# A helical minibinder against a bacterial SH3 domain-containing protein

A tryptophan on a β-strand was the landmark of this site on the target, an SH3 domain-containing protein from Hyphomicrobiales. An 89-residue minibinder lay across it, using its first and third helices. All structures and binding effects described here came from computation, and none has been tested at the bench.

Target sequence: MMKTSPLFAAALLLPLVAGEARATVFAAWQVEGVSWGDTLNVRKYPASHSQKQTAYPNGTVLQMTGRCTRGINLFDIARQPEWRQKQAVRYSWCEVWHDPRRDGGFVTGWVYGKYIAPAD

Starting binder: QTLEQLLIEFNSLFSQWLKVARSLAAAQAAGGSSEAKAAIKSDKKQLAKLRKKLLKTAKKMRKKAEKDADEEEKKRLNDQIDQTLKVTS

The predicted pose of the binder on its target:
């Protein structure tokens, strides 16, 4: 028999995954999971006591540098499903680009990974 | 065009590249059908086109960063560019 019969059974599952690569936008993540009405702090260093540069509410799109603490590199996980990427950064700090002075300058800062997810 | 706008464009191009790369992998896994062979050819052309755009945008970003970014931010930006170009090579 043609490979199509076993491939169709696997393809029933695989095309749903493979054909929907739209899930992963590498460097466009978003603030997600902060309490309603609250914001995610962006800090100078990857620590909760570090100087706050600014804060953003849920849904804010963040431009990632790719660097996270605890050995996480967003380039290494970019092809994984969104839920795996989200879980991978959960206990790390991740570096973002942003303009906290609103002067057209683009600087780096750090966010706690529990409150970010890949943007759709 | 600001450095921020260039970075957003660069990252959008990379996201498009990743999407097409996933499509190519799926077509290669499907085997030797004429449909799969056509998809492989089309996806390879698109990957090359997107990488050319990534290279062009990267040059603009590096030049803009030389003028506008401090040394730490310039290093971080250049590292991000280098990693993207490595992945898409």
């Amino acid at each position: 028999m043609m490979k199509t019969s076993p491939l169709f059974a696997a393809a029933l599952l695989l095309p749903l995954v493979a054909g929907e690569a739209r899930a992963t936008v590498f460097a466009a993540w978003q603030v997600e999971g902060v309490s309603w009405g609250d914001t995610l702090n962006v800090r100078k260093y990857p620590a909760s006591h570090s100087q706050k540069q600014t804060a953003y509410p849920n849904g804010t799109v963040l431009q990632m540098t790719g660097r996270c603490t605890r050995g996480i590199n967003l380039f290494d996980i970019a092809r994984q499903p969104e839920w795996r990427q989200k879980q991978a950064v959960r206990y790390s700090w991740c570096e973002v680009w942003h303009d906290p002075r609103r002067d057209g300058g683009f600087v780096t800062g750090w966010v706690y990974g529990k409150y970010i997810a890949p943007a759709d | 065009q600001t450095l921020e706008q260039l970075l957003i464009e660069f990252n959008s191009l990379f996201s498009q590249w990743l999407k097409v790369a996933r499509s190519l992998a799926a077509a290669q896994a499907a085997g030797g059908s004429s449909e799969a062979k056509a998809a492989i050819k089309s996806d390879k052309k698109q990957l090359a086109k997107l990488r050319k755009k990534l290279l062009k945008t990267a040059k603009k970003m590096r030049k803009k960063a030389e003028k506008d970014a401090d040394e730490e931010e310039k290093k971080r930006l250049n590292d991000q560019i280098d990693q993207t170009l490595k992945v898409t090579s």

The tryptophan, target W97, met binder L7 from helix 1 and E73, R76, L77 and Q80 from helix 3. Helix 1 also ran past target F106, Q63, F26 and R79, and both helices touched target F75. Each mutant was built on and compared with the template, meaning the best design up to that point. Edited residues always belong to the binder, and their contact partners to the target.

## Polar positions and the rim

The first edit, K19->W, replaced a helix 1 lysine that had no persistent contact with the target. Following it, the complex was predicted to be far less stable. The mutant could not be placed on the target with confidence, so there were no reliable contacts to explain the loss.

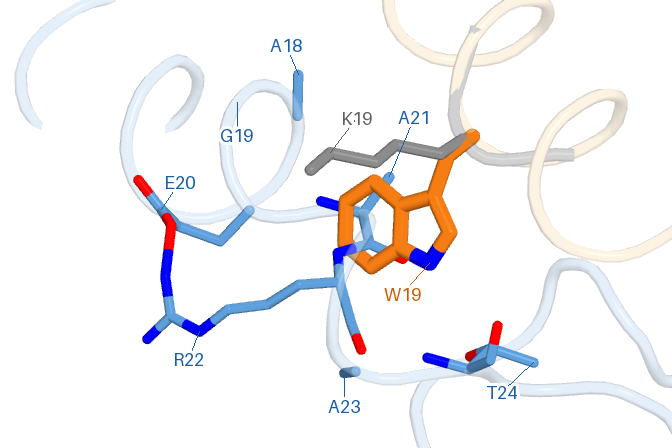
K19->W laid onto the template's pose near target A18 through T24, with the old side chain gray, the new one orange and target residues blue. Here and below, any dashes link polar atoms that lie close in one sampled model; some don't hold up in repeat predictions, and the text doesn't count them.

N11->L changed a helix 1 asparagine that lay against target A27 and hydrogen-bonded to Q63. The edit rendered the binder less potent in the prediction. Leucine touched both residues, but its side chain cannot form hydrogen bonds, and the missing bond to Q63 was the likely cost.

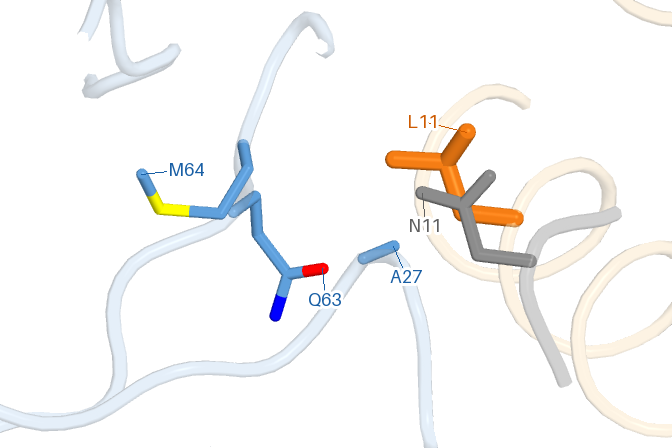
N11->L with target A27, Q63 and M64.

On helix 3, Q83->S shortened a glutamine resting on target F75. Modelled in the complex, this mutant seemed no different as a binder, and the template stayed. Serine still touched F75, which suggested that the full length of glutamine was dispensable.

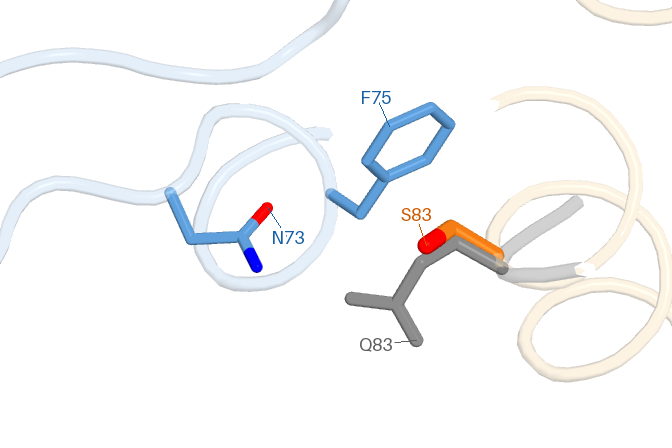
Q83->S with target N73 and F75.

A21->D put a carboxylate on helix 1 where alanine had only grazed target R79. Set against the template, the mutant was predicted to bind more tightly. Aspartate formed a salt bridge with R79, and the gain probably came from engaging an arginine that a methyl group could hardly reach. D21 was carried forward.

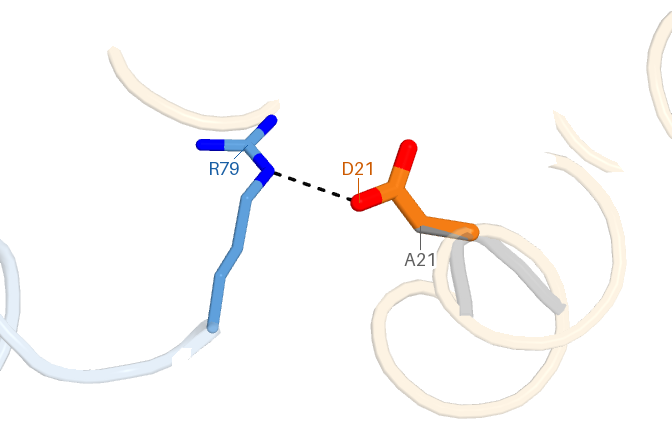
A21->D beside target R79, with the old binder laid onto the new pose.

## Helix 1 and the target's phenylalanines

S12->N and F14->V came together. S12 had no regular partner, while F14 lay against target F26 and F75. Predicted binding went sharply downward. N12 was as unengaged as the serine, and V14 kept F26 but lost F75. A short, β-branched valine fills less space and suits a helix poorly, making it the likelier culprit, although the edits were not separated.

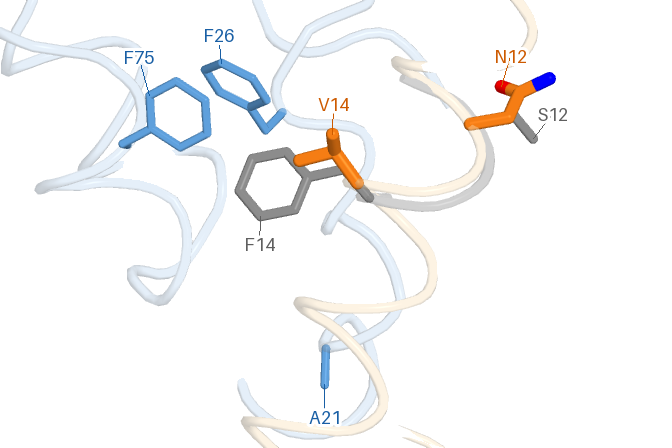
F14->V and S12->N with target A21, F26 and F75.

Q16->G removed a helix 1 side chain that made no lasting contact. After this edit the modelled complex was about equally stable. Glycine made no contact either, and whatever it cost the helix did not show. The template kept Q16.

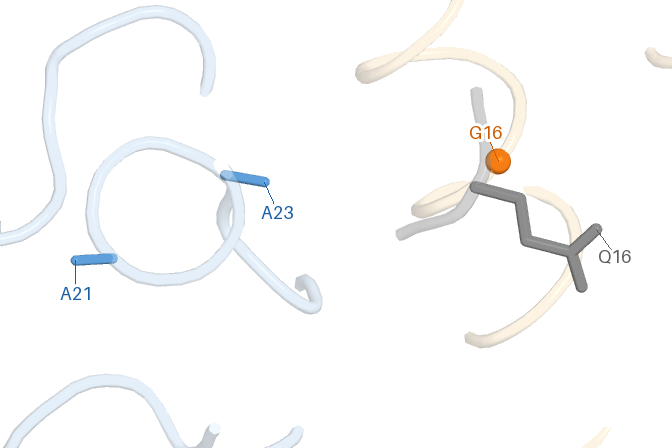
Q16->G with target A21 and A23.

F14->L, made alone, exchanged the ring that touched target F26 and F75 for an aliphatic side chain. It left the binder neither more nor less potent in the prediction, and was not kept. The binder shifted, and leucine only brushed F75. The ring was apparently not essential, perhaps because the interface could resettle around leucine.

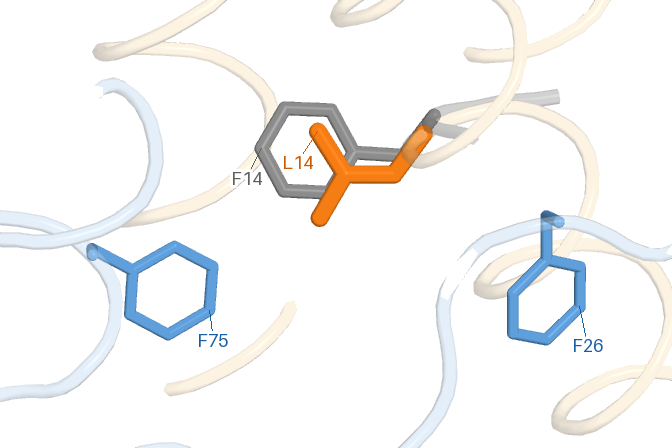
F14->L with target F26 and F75.

The next mutant paired F14->L with L7->Q, replacing a leucine that sat on target W97 and F106. In the modelled complex it seemed a weaker binder. It took up a different pose, with Q7 just skimming target A23 and L14 against F26 and A27. Since F14->L alone had been neutral, the loss pointed to L7->Q, at least in this combination. A polar amide was presumably a poor substitute for leucine on an aromatic surface.

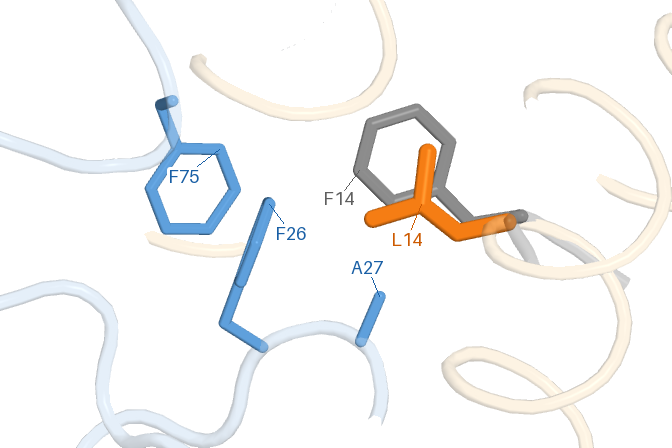
F14->L in the mutant also carrying L7->Q, with target F26, A27 and F75 and the old binder laid onto the new pose.

## Either side of target W97

Near the start of helix 1, E4->W replaced a glutamate that leaned on target F106. Compared with the template, this mutant was computed to bind more tightly. The indole spread over target Q63, W97, H98, D99 and F106, and the pose shifted. Binder L3 gained target F106, binder Q16 reached target F26, and binder S12 hydrogen-bonded to the F26 backbone. In exchange, binder F14 left target F26 and binder E73 eased off target W97.

The broader packing probably accounted for the gain. Removing a negative charge may also have helped, since E4 had been close to target D99 in the starting design. W4 joined D21 in the template.

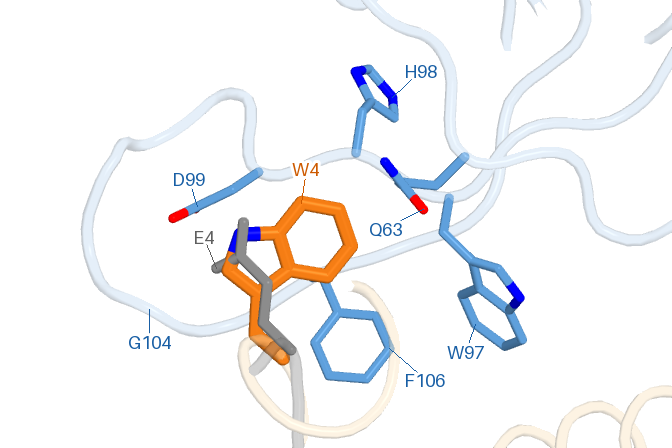
E4->W with target Q63, W97, H98, D99 and F106.

R76->F changed a helix 3 arginine that touched target W97 and formed a salt bridge with E95, but also lay against the positively charged R67. The predicted effect on binding was steeply downward. Phenylalanine contacted target T65, R67, E95 and W97, yet the salt bridge was gone, and binder R22 lost a hydrogen bond to the backbone of target Q80. Covering E95 without offering it a polar partner was a plausible penalty.

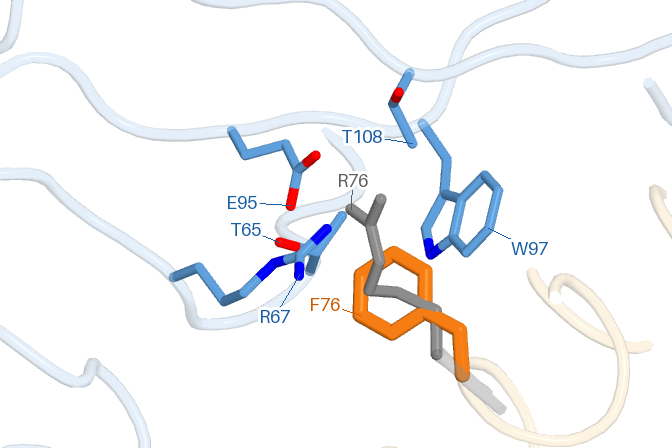
R76->F with target T65, R67, E95 and W97.

## Along helix 1, from target Q63 to R79

W4->Y and W17->D replaced the indole lying over the target's W97 patch and another that only just reached R79. Following these edits, the complex was predicted to be less stable. Tyrosine kept the same partners and added a hydrogen bond to the W97 backbone, while D17 found no consistent partner. Binder S12 lost its bond to target F26. At target R79, binder R51 brought a like charge close, and binder V87 traded packing for a backbone hydrogen bond. The smaller ring, aspartate's low helix propensity, or both could have been responsible.

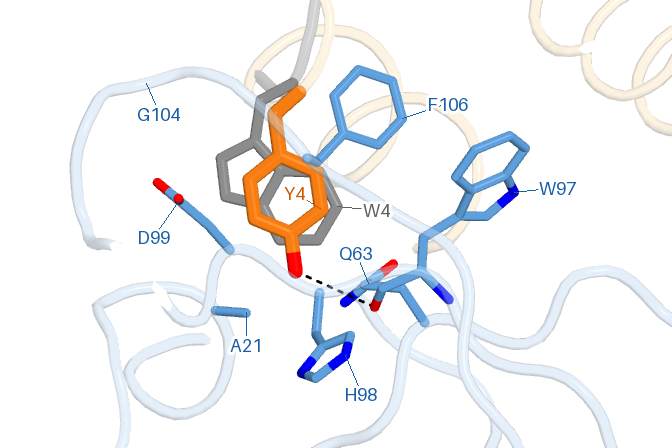
W4->Y in the mutant also carrying W17->D, with target Q63, W97, H98, D99 and F106.

I8->S and L18->A trimmed side chains that rested on target Q63 and A78, respectively. Together they lowered the binder's predicted potency. Serine hydrogen-bonded to Q63, alanine scarcely reached A78, and nearby binder residues L7, F14 and S15 adjusted their contacts. These changes apparently did not repay the lost hydrophobic bulk, though neither edit could be blamed alone.

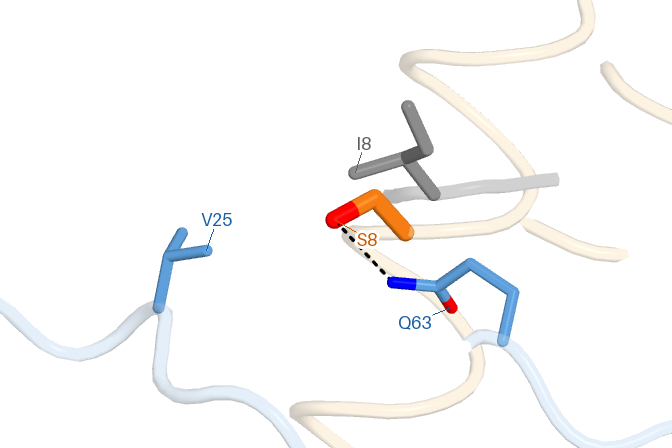
I8->S in the mutant also carrying L18->A, with target V25 and Q63.

D21->W replaced the aspartate paired with target R79. Modelled with the target, the mutant seemed about as good a binder as the template. Tryptophan lay against R79, as did binder W17, and binder V87 again swapped its packing there for a backbone hydrogen bond. Aromatic rings interact well with arginine, so this may have offset the lost salt bridge. The template retained D21.

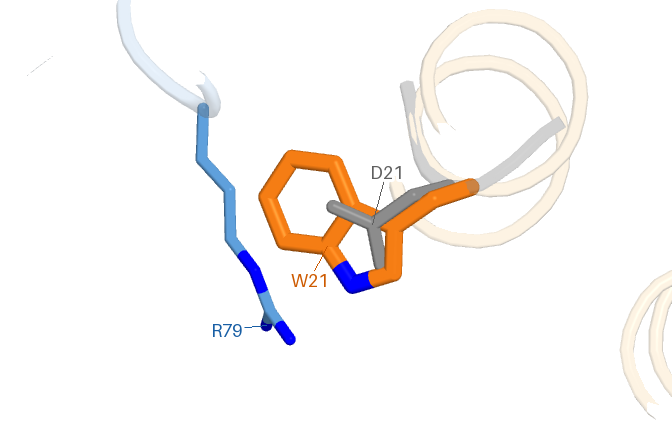
D21->W beside target R79.

## Helix 3 and its neighbours on helix 1

E73->K and R76->Q altered the charges on helix 3. E73 had lightly touched target W97 and F106, while R76 still bridged to E95 beside R67. Against the template, the mutant was predicted to bind more tightly. K73 lay along W97 and F106 and hydrogen-bonded to the F106 backbone, and Q76 stayed on W97 and hydrogen-bonded to E95. Binder S15 gained packing against target A28, and binder S12 lost its bond to target F26.

Glutamine plausibly satisfied E95 without repelling R67, while lysine supplied both a long nonpolar stem and a hydrogen-bond donor. The credit could not be divided, and both edits entered the template.

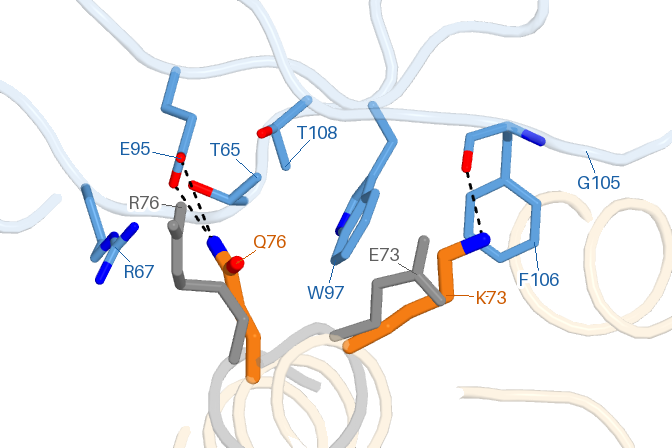
E73->K and R76->Q with target R67, E95, W97 and F106.

K19->W was then combined with Q83->T. In this template K19 touched target F26, and Q83 rested on F75 and hydrogen-bonded to N73. Predicted binding moved in neither direction, and the edits were not kept. W19 covered F26 and A27, while T83 held F75 but lost N73, so small effects may have cancelled. The earlier loss with K19->W seemingly depended on the surrounding sequence or pose.

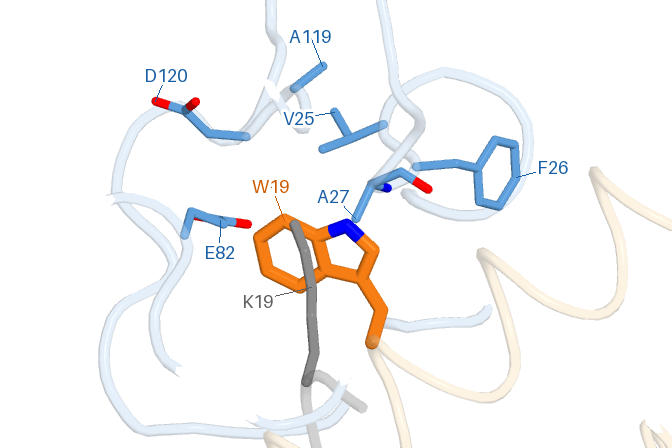
K19->W in the mutant also carrying Q83->T, with target V25, F26, A27 and E82.

L77->V shortened a helix 3 leucine in contact with target W97 and F106. With this edit the computed complex was about as stable as before, and L77 stayed. Valine kept W97 and lost F106, a contact perhaps redundant because other binder residues covered that ring.

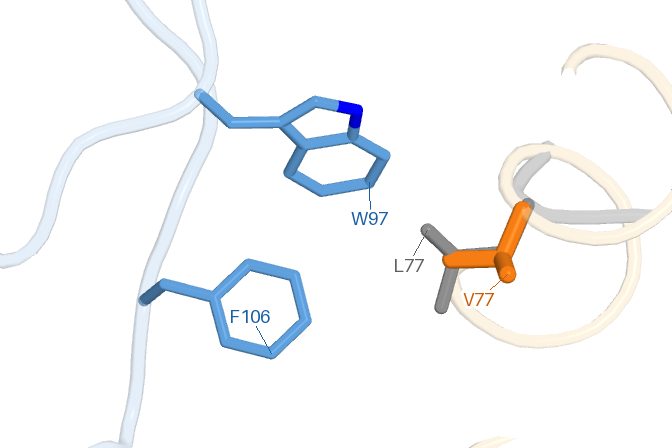
L77->V with target W97 and F106.

W4->V and Q76->F replaced the indole spanning target Q63, W97, H98, D99 and F106, along with the glutamine bonded to E95. They rendered the binder far less potent in the prediction. V4 had no dependable contact, and F76 retained only W97. The pose shifted, taking binder L3 and L7 off target F106 and binder I8 off target Q63, while binder W17 and L18 settled on target R79. Earlier mutants at these positions suggested that both edits contributed.

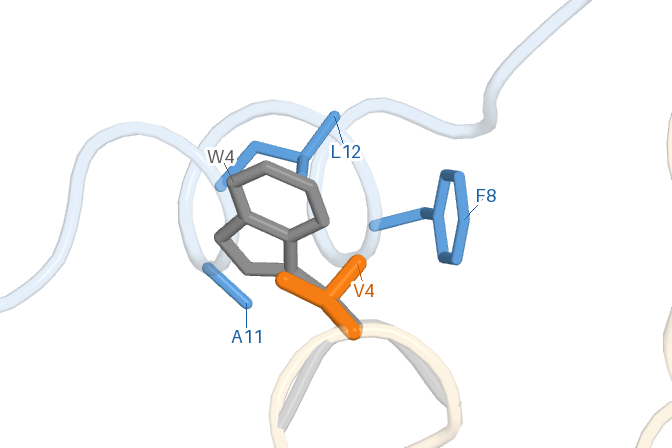
W4->V in the mutant also carrying Q76->F, with target F8, A11 and L12 and the old binder laid onto the new pose.

## The interface as a whole

The best design carried E4->W, A21->D, E73->K and R76->Q. It was predicted to bind far better than the start, and its interface was modelled with confidence.

Final binder: QTLWQLLIEFNSLFSQWLKVDRSLAAAQAAGGSSEAKAAIKSDKKQLAKLRKKLLKTAKKMRKKAEKDADEEKKKQLNDQIDQTLKVTS

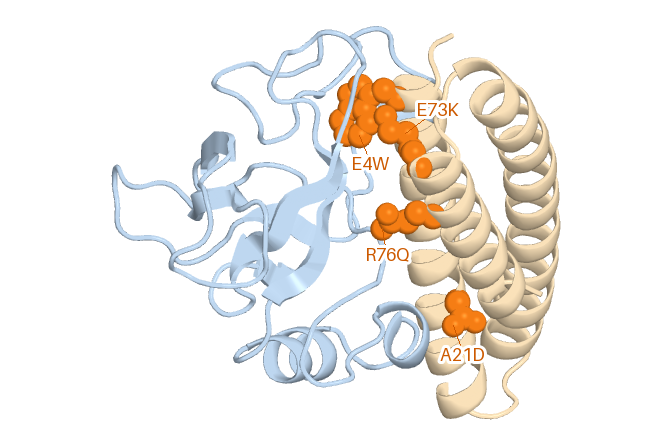
The whole final complex, with the target pale blue, the binder pale orange and the side chains that differ from the start as orange spheres.

The predictions favored thorough coverage of target W97 and F106, with tryptophan at binder position 4, leucine at 7, and leucine or valine at 77. Around this patch they favored matched polar groups: binder N11 for target Q63, and the binder pair K73 and Q76 for the target's F106 backbone and E95. Binder Q80 hydrogen-bonded to target M64 and W97 but was never varied. At the rim, target R79 was served about equally by aspartate or tryptophan at binder position 21. Near target F75, position 14 accepted phenylalanine or leucine, and 83 tolerated smaller polar residues.

The changes to avoid, on these predictions, were nonpolar replacements at binder positions 11 and 76 and a polar one at 7. Markedly smaller side chains at 4, 8, 14, 17 and 18 also looked unfavorable, although that evidence came only from paired edits.